Student: The target is protein YqjC from Janthinobacterium.

Target sequence: MNLLSKTALTLLLAAACVGASAADTRLAGCAAKRESIRSELQQAQEQGLSDKVAGLTRALDEVNAHCRDNALVERHNKKVLKAQAKVNQTERSLRLAQEANKEPKKIAKLEGKLEKARAELAALQAQQP

Starting minibinder sequence: MSPEKRRFRRSGEDFERSMRAKNRRLEREAREAGSPRAARQGRQAQADLEGVKRFYAKLFAMW

Folding the sequences together gives this model.
């Protein structure tokens, strides 16, 4: 009985760690298409694959010229970006306070602020536009 | 299917067509050169085309 329970908990923790290490800003619609193309384009450029670079550049041009998000997707993307910026700003503030050996109460307050900001970002990223 | 999605498909098909024409030219040049290096370059060009086709299909499905 306990082995199955421990195995399930371990798998959940591993999945959480992988998700937390992601650097991607989850966007929807046209922005997601652009990021997918830009990521692949960067790899093709690093590998010197000139034909692949040409095809991906063409795909990016098509998205930039013709892909349109509706107003709901645009508003969703703006909310996500704003929430991400708040997480980044709070992470910077916490890092600076830790490096300056600020009072434990001040560190705990910033940690709570960061947890709230991360929870808001995650909630927005889980929403469909 | 939206007009934008249809245009994206057509753009990918046009690119594929131009790449196939280029790869046929490279194959002719490789045969004339008769070198293993030229043959390998032709195979790499074919692999690049297949990679782009696969990526276009992925984006088309996301559209």
């Amino acid at each position: 009985m306990n082995l199955l329970s421990k195995t399930a908990l371990t798998l959940l923790l591993a999945a959480a760690c992988v998700g937390a290490s992601a650097a991607d800003t989850r966007l929807a619609g046209c922005a997601a298409k652009r990021e997918s193309i830009r990521s692949e384009l960067q790899q093709a450029q690093e590998q010197g694959l000139s034909d692949k670079v040409a095809g991906l550049t063409r795909a990016l041009d098509e998205v930039n010229a013709h892909c349109r998000d509706n107003a709901l997707v645009e508003r969703h993307n703006k909310k996500v970006l704003k929430a991400q910026a708040k997480v980044n700003q709070t992470e910077r503030s916490l890092r600076l306070a830790q490096e300056a050996n600020k009072e434990p109460k001040k560190i705990a307050k910033l940690e709570g602020k960061l947890e709230k900001a991360r929870a808001e970002l995650a909630a927005l990223q889980a929403q469909q536009p | 299917m939206s007009p934008e999605k249809r245009r994206f498909r057509r753009s990918g098909e046009d690119f594929e067509r131009s790449m196939r024409a280029k790869n046929r030219r490279l194959e002719r040049e490789a045969r004339e050169a008769g070198s293993p290096r030229a043959a390998r370059q032709g195979r790499q060009a074919q692999a690049d085309l297949e990679g782009v086709k696969r990526f276009y299909a992925k984006l088309f499905a996301m559209w």

All structures and binding effects here are model predictions, and experiments might show otherwise.

The first round is p.Phe15Met, in the binder's first helix, where Phe15 lies against target Ala54, Gly55 and Arg58. How would it change engagement with the target?

Tutor: It weakens predicted engagement, so Phe15 stays. The variant cannot be placed reliably on the target. A flat ring may cover the surface around target Gly55 better than a flexible chain does.

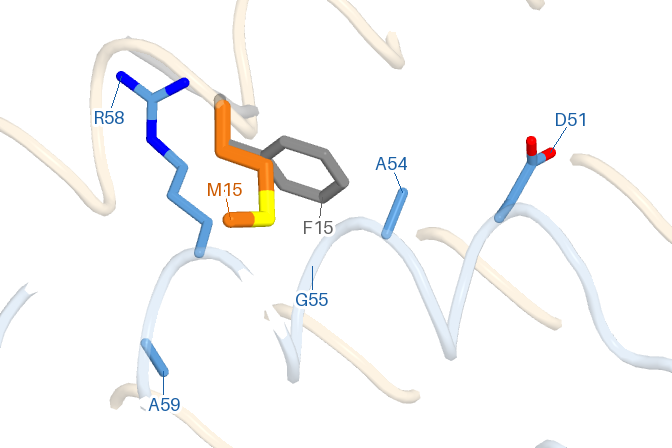
Binder edit p.Phe15Met is overlaid on the earlier pose, with the old side chain gray, the new one orange and target residues including Ala54, Gly55 and Arg58 blue. Here and below, any dashes link polar atoms that lie close in one sampled model; the text follows the consensus of the predictions, so the two can differ.

Student: Next come p.Ser18Glu and p.Phe55Val. Binder Ser18 has no stable contact, while Phe55, in the second helix, touches target Ile37, Glu40 and Leu56. Is the pair likely to strengthen binding?

Tutor: Yes, the predicted gain is large, and both edits enter the running best. Glu18 forms a salt bridge with target Arg58, and Val55 still touches target Glu40 and Leu56. Binder Asp48 gains hydrogen bonds to the target backbone, while binder Ser11 loses its hydrogen bonds to the target. The charge pairing may help, as may a closer fit around valine, but their shares cannot be separated.

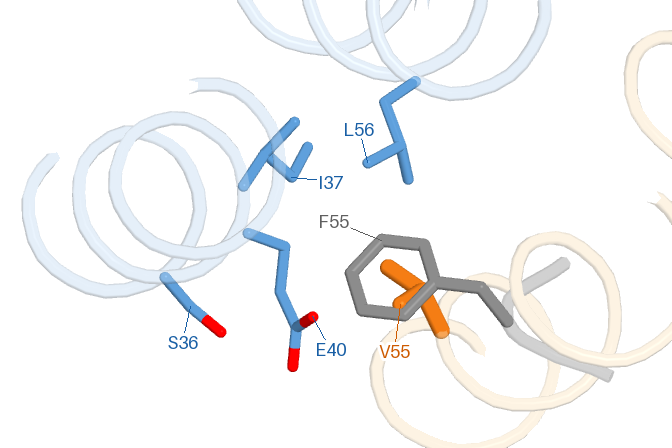
Binder edit p.Phe55Val is shown with target Ser36, Ile37, Glu40 and Leu56.

Student: Binder Glu4 touches target His66, and binder Val52 meets target Lys52, Gly55 and Leu56. Is the variant with p.Glu4Phe and p.Val52Ile a stronger or weaker binder than the running best?

Tutor: Weaker, by prediction. Phe4 reaches target Val63, His66 and Cys67, and Ile52 keeps valine's partners. However, binder Trp63 loses target Val63 and Cys67, so the new ring may compete for that patch.

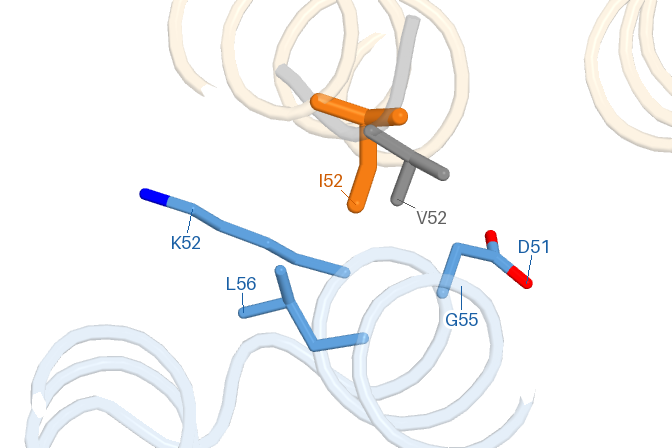
Binder edit p.Val52Ile appears beside target Lys52, Gly55 and Leu56.

Student: Binder Phe8, in the first helix, rests on target Ala59 and Glu62. Suppose I say p.Phe8His would impair recognition. True?

Tutor: True, predicted recognition is greatly impaired, and no dependable bound arrangement emerges. Histidine is smaller and more polar, which probably suits the surface at target Ala59 poorly.

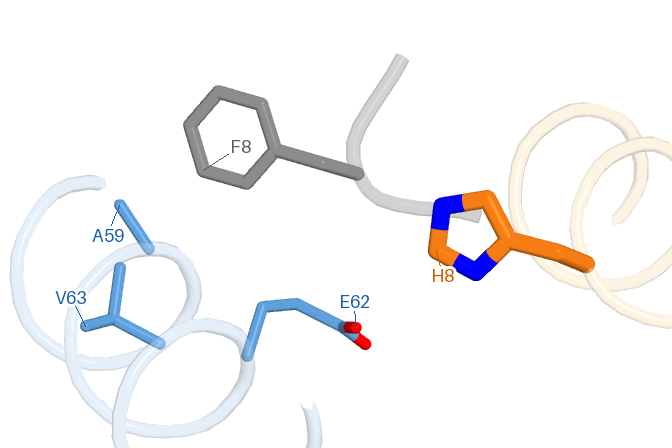
Binder edit p.Phe8His is overlaid on the earlier pose near target Ala59, Glu62 and Val63.

Student: Binder Lys5 has no lasting target contact, and Lys22 forms a salt bridge with target Asp51. Do p.Lys5Gln and p.Lys22Arg favour binding or disfavour it?

Tutor: They disfavour it in the model. Gln5 finds no steady partner, and Arg22 keeps the bridge. Binder Met19 loses target Asp51, though, and binder Asp48 loses its bonds to the target backbone. The bulkier arginine may disturb that corner, although neither edit is isolated.

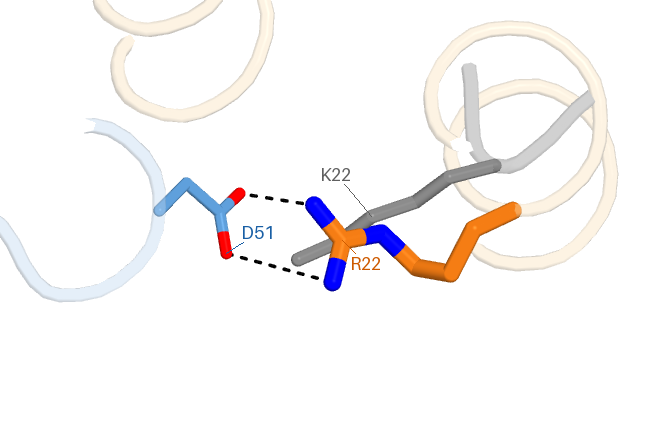
Binder edit p.Lys22Arg is shown with target Asp51.

Student: Binder Glu4 and Arg7 both touch target His66, Arg7 with a hydrogen bond. In deciding what to keep, should we expect p.Glu4Asp with p.Arg7Ser to bind worse than the running best?

Tutor: No, predicted binding is about the same, and the running best stands. Asp4 and Ser7 both hydrogen-bond to target His66, and Ser7 also to target Glu62. These shorter polar residues seem to offer comparable interactions.

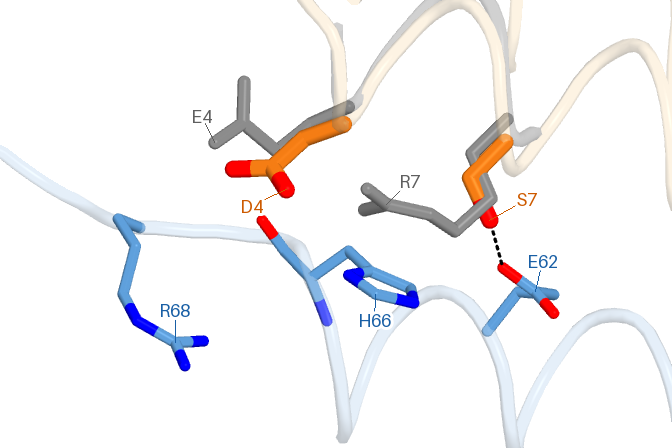
Binder edits p.Glu4Asp and p.Arg7Ser appear with target Glu62, His66 and Arg68.

Student: In the second helix, binder Asp48 hydrogen-bonds to the backbone of target Asp51 and Lys52, and binder Tyr56 to that of target Ala59. How would p.Asp48His with p.Tyr56Trp change engagement?

Tutor: They weaken modelled engagement sharply. His48 touches target Leu49, and Trp56 lies against target Arg58 and Ala59, but neither bonds to the backbone. Binder Val52 also loses target Leu56. The added bulk probably cannot replace well-placed hydrogen bonds.

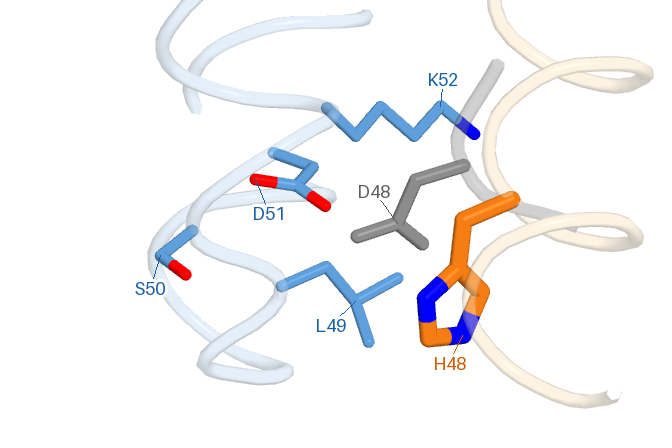
Binder edit p.Asp48His is shown with target Leu49, Asp51 and Lys52.

Student: Binder Leu59, further along that helix, sits against target Lys33 and Ile37. Is p.Leu59Ile likely to strengthen binding?

Tutor: Yes, that is the prediction, and Ile59 joins the running best. It keeps the same partners, while binder Phe8 gains target Val63. Branching nearer the backbone may improve the fit, though the local contacts do not explain the gain.

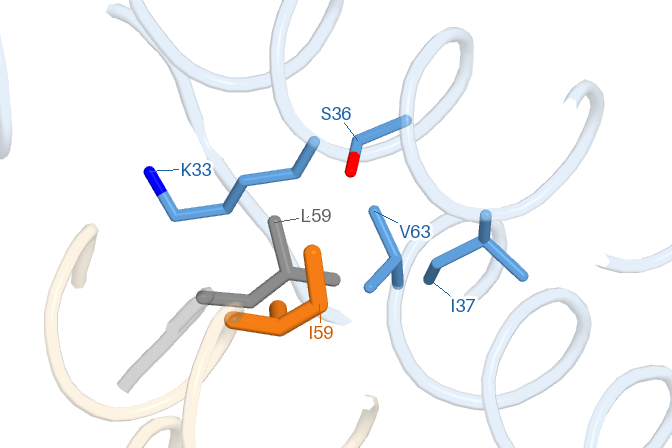
Binder edit p.Leu59Ile appears among target Lys33, Ser36, Ile37 and Val63.

Student: Binder Phe8 now touches target Ala59, Glu62 and Val63, and the binder's terminal Trp63 touches target Lys33, Val63 and Cys67. Do p.Phe8His and p.Trp63Tyr make a stronger or weaker binder than the running best?

Tutor: Much weaker, as computed. His8 hydrogen-bonds to target Glu62 but lacks the contacts with Ala59 and Val63, and Tyr63 has no stable partner. Lost nonpolar packing is a plausible cause, consistent with p.Phe8His alone.

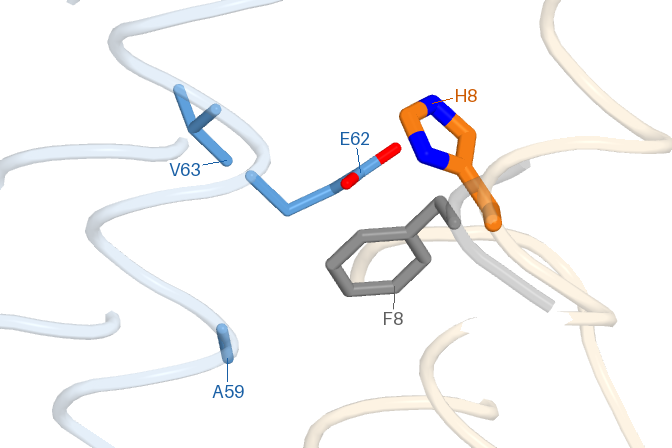
Binder edit p.Phe8His is shown with target Ala59, Glu62 and Val63.

Student: Binder Glu4 touches target His66, while binder Arg7 hydrogen-bonds to it and now forms a salt bridge with target Glu62. Is it true that p.Glu4Gln with p.Arg7Pro would impair recognition?

Tutor: True, recognition is predicted to suffer. Gln4 has no steady partner, and Pro7 merely rests on target His66. Proline cannot supply arginine's polar interactions and may also distort the first helix.

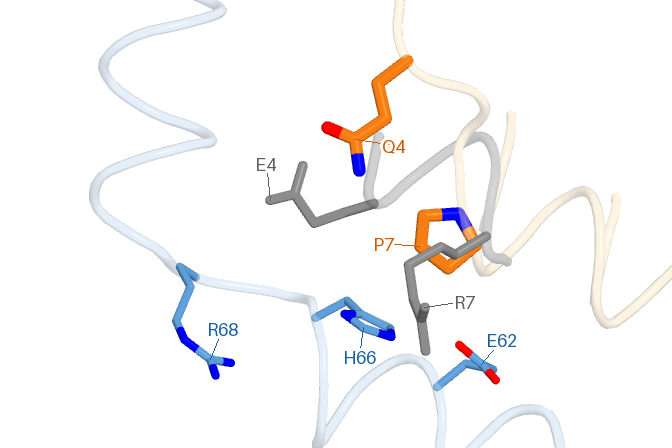
Binder edits p.Glu4Gln and p.Arg7Pro appear with target Glu62, His66 and Arg68.

Student: Binder Val55 touches target Glu40 and Leu56, and binder Met62, at the second helix's end, touches target Ala32 and Lys33. Do p.Val55Tyr and p.Met62Trp favour binding or disfavour it?

Tutor: They disfavour predicted binding. Tyr55 adds target Ile37 and hydrogen bonds to target Ser36, while Trp62 adds target Ser36 and Gln128. Yet binder Val52 loses target Leu56, and binder Lys58 loses its bond to target Ser36. The larger residues may gain contacts at their neighbours' expense.

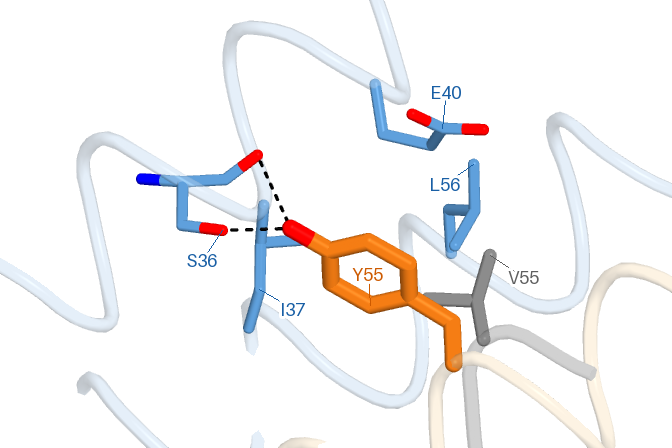
Binder edit p.Val55Tyr is shown with target Ser36, Ile37, Glu40 and Leu56.

Student: Binder Phe8 covers target Ala59, Glu62 and Val63, and binder Phe15 covers target Ala54, Gly55 and Arg58. As we choose what to keep, should p.Phe8Leu with p.Phe15Pro bind worse than the running best?

Tutor: Yes, far worse in the prediction, with no trustworthy placement on the target. Removing both rings and putting proline inside a helix may damage packing and shape together.

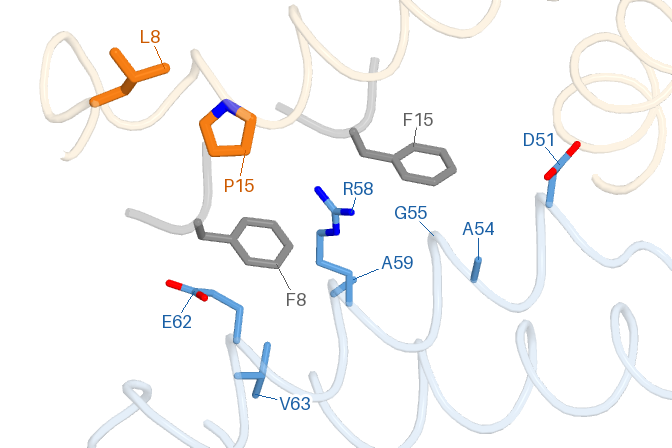
Binder edits p.Phe8Leu and p.Phe15Pro are overlaid on the earlier pose near target Gly55, Arg58, Ala59 and Glu62.

Student: Binder Asp48 bonds to the target backbone at Asp51 and Lys52, and binder Tyr56 does so at Ala59. How would p.Asp48Trp with p.Tyr56Ile change engagement?

Tutor: They greatly weaken computed engagement. The complex is too uncertain to read contacts from, but neither replacement offers the original oxygen atoms, so those hydrogen bonds are probably lost.

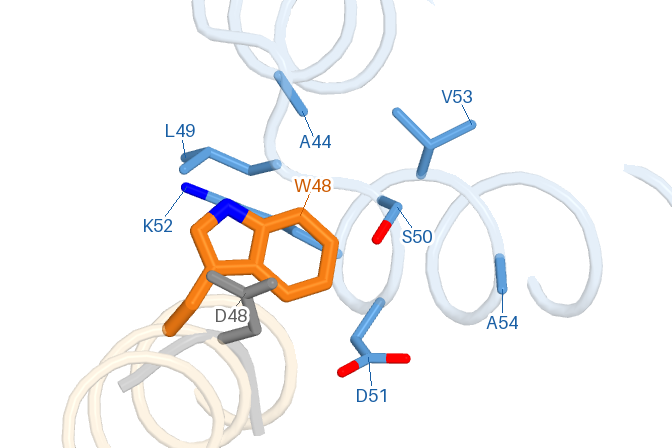
Binder edit p.Asp48Trp is overlaid on the earlier pose near target Leu49, Asp51 and Lys52.

Student: While making its backbone bonds, binder Asp48 sits close to the like charge of target Asp51. Is p.Asp48Lys likely to strengthen binding?

Tutor: No, it is expected to weaken it. Lys48 touches target Leu49 and Lys52 without those hydrogen bonds, and binder Phe15 loses target Ala54. The bonds apparently matter more than relief from charge repulsion.

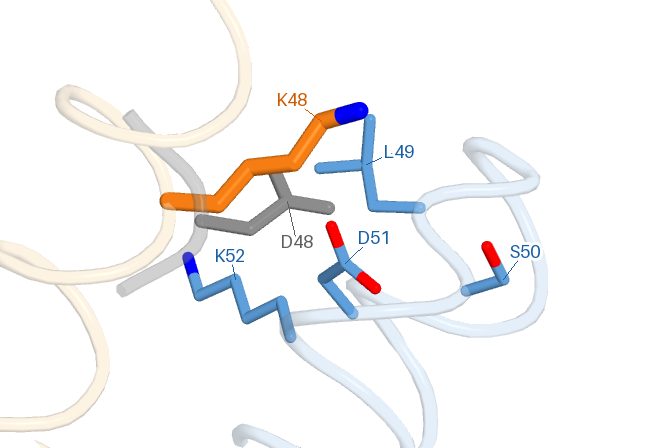
Binder edit p.Asp48Lys appears beside target Leu49, Asp51 and Lys52.

Student: Take p.Val55Tyr alone, where the valine meets target Glu40 and Leu56. Is that a stronger or weaker binder than the running best?

Tutor: Weaker, in the model. Tyr55 again bonds to target Ser36, and the same contacts of binder Val52 and Lys58 disappear, so those losses do not require binder Trp62. Together with the earlier Phe55 round, this suggests that a ring crowds the site.

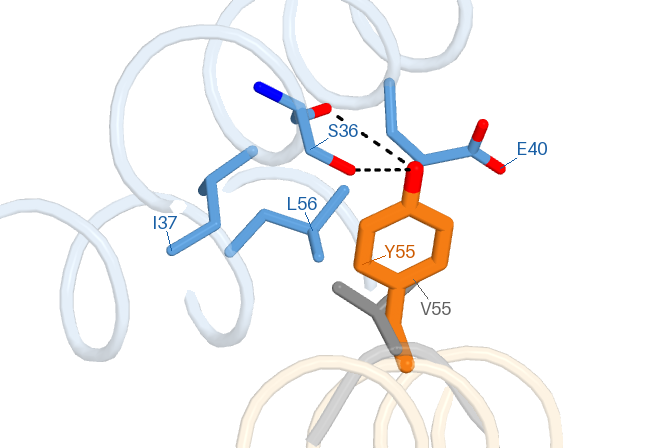
Binder edit p.Val55Tyr appears among target Ser36, Ile37, Glu40 and Leu56.

Student: Binder Phe15 lies over target Ala54, Gly55 and Arg58, and binder Tyr56 touches and bonds to target Ala59. Suppose I say p.Phe15Asp with p.Tyr56Ile would impair recognition. True?

Tutor: True, predicted recognition falls steeply, and the binder's position is unresolved. Likely reasons are a charge placed on a largely nonpolar patch and the missing tyrosine hydroxyl, in unknown proportions.

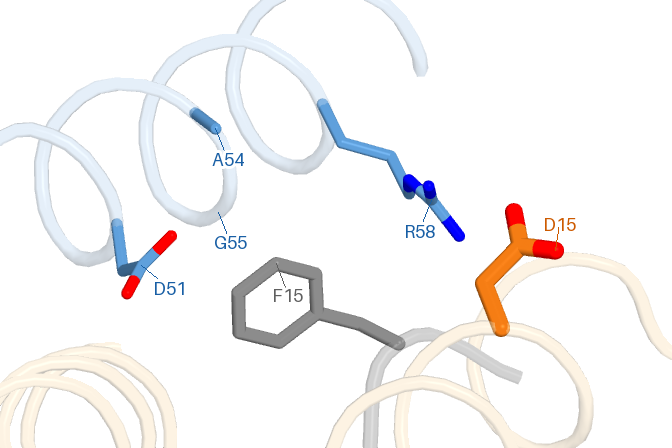
Binder edit p.Phe15Asp is overlaid on the earlier pose near target Ala54, Gly55 and Arg58.

Student: Binder Asp48 bonds to the backbone of target Asp51 and Lys52, and binder Met62 lies against target Ala32 and Lys33. Do p.Asp48Glu and p.Met62Asp favour binding or disfavour it?

Tutor: They disfavour modelled binding. Glu48 preserves the hydrogen bonds, while Asp62 keeps a backbone bond to target Lys33 but loses methionine's packing. That loss may be responsible, although glutamate's extra length could also cost something.

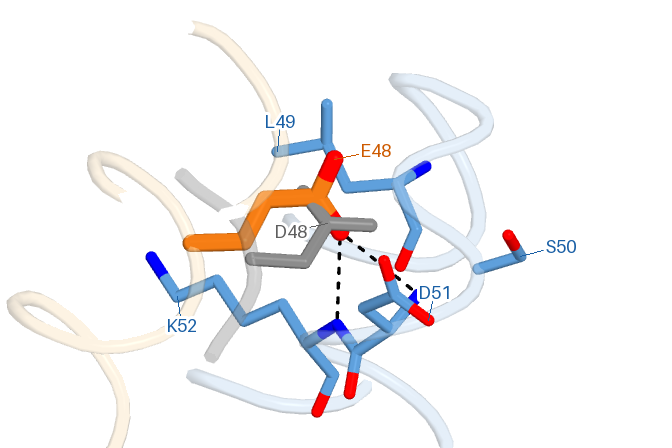
Binder edit p.Asp48Glu is shown with target Leu49, Asp51 and Lys52.

Student: Which design ranks best overall?

Tutor: The one carrying p.Ser18Glu, p.Phe55Val and p.Leu59Ile, which is predicted to bind far better than the start, with a confidently modelled interface.

Its sequence: MSPEKRRFRRSGEDFEREMRAKNRRLEREAREAGSPRAARQGRQAQADLEGVKRVYAKIFAMW

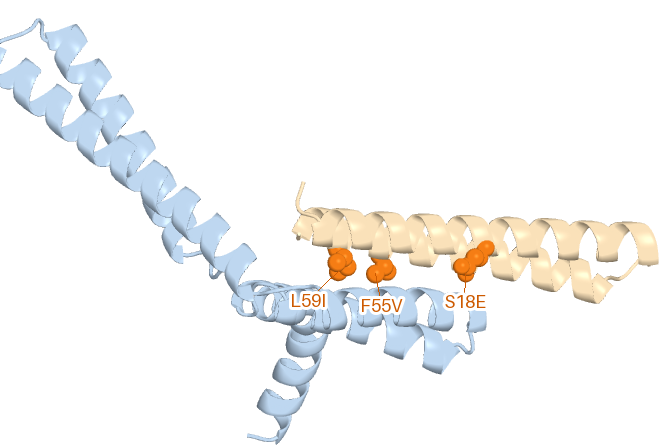
The whole complex shows the target in pale blue and the binder in pale orange, with side chains that differ from the start as orange spheres.

Student: What does this target want from a binder?

Tutor: On the binder's first helix, the predictions favour phenylalanine at positions 8 and 15, covering the target helix from Ala54 to Val63. Nearby, binder Glu18 and Lys22 pair with target Arg58 and Asp51. Binder positions 4 and 7 tolerate shorter polar residues that still form hydrogen bonds.

On the second helix, they favour Asp48 and Tyr56 for bonding to the target backbone, and compact, branched side chains in Val52, Val55 and Ile59. Binder Met62 and Trp63 add packing around target Lys33. Support is most direct at binder positions 8, 15, 48, 55 and 59, since the others change only in pairs.

The predictions argue against replacing the first helix's two rings, putting proline in that helix, placing a ring at position 55, or giving up the hydrogen bonds at position 48 for an apparently better charge. New contacts seem a poor trade when they displace existing ones.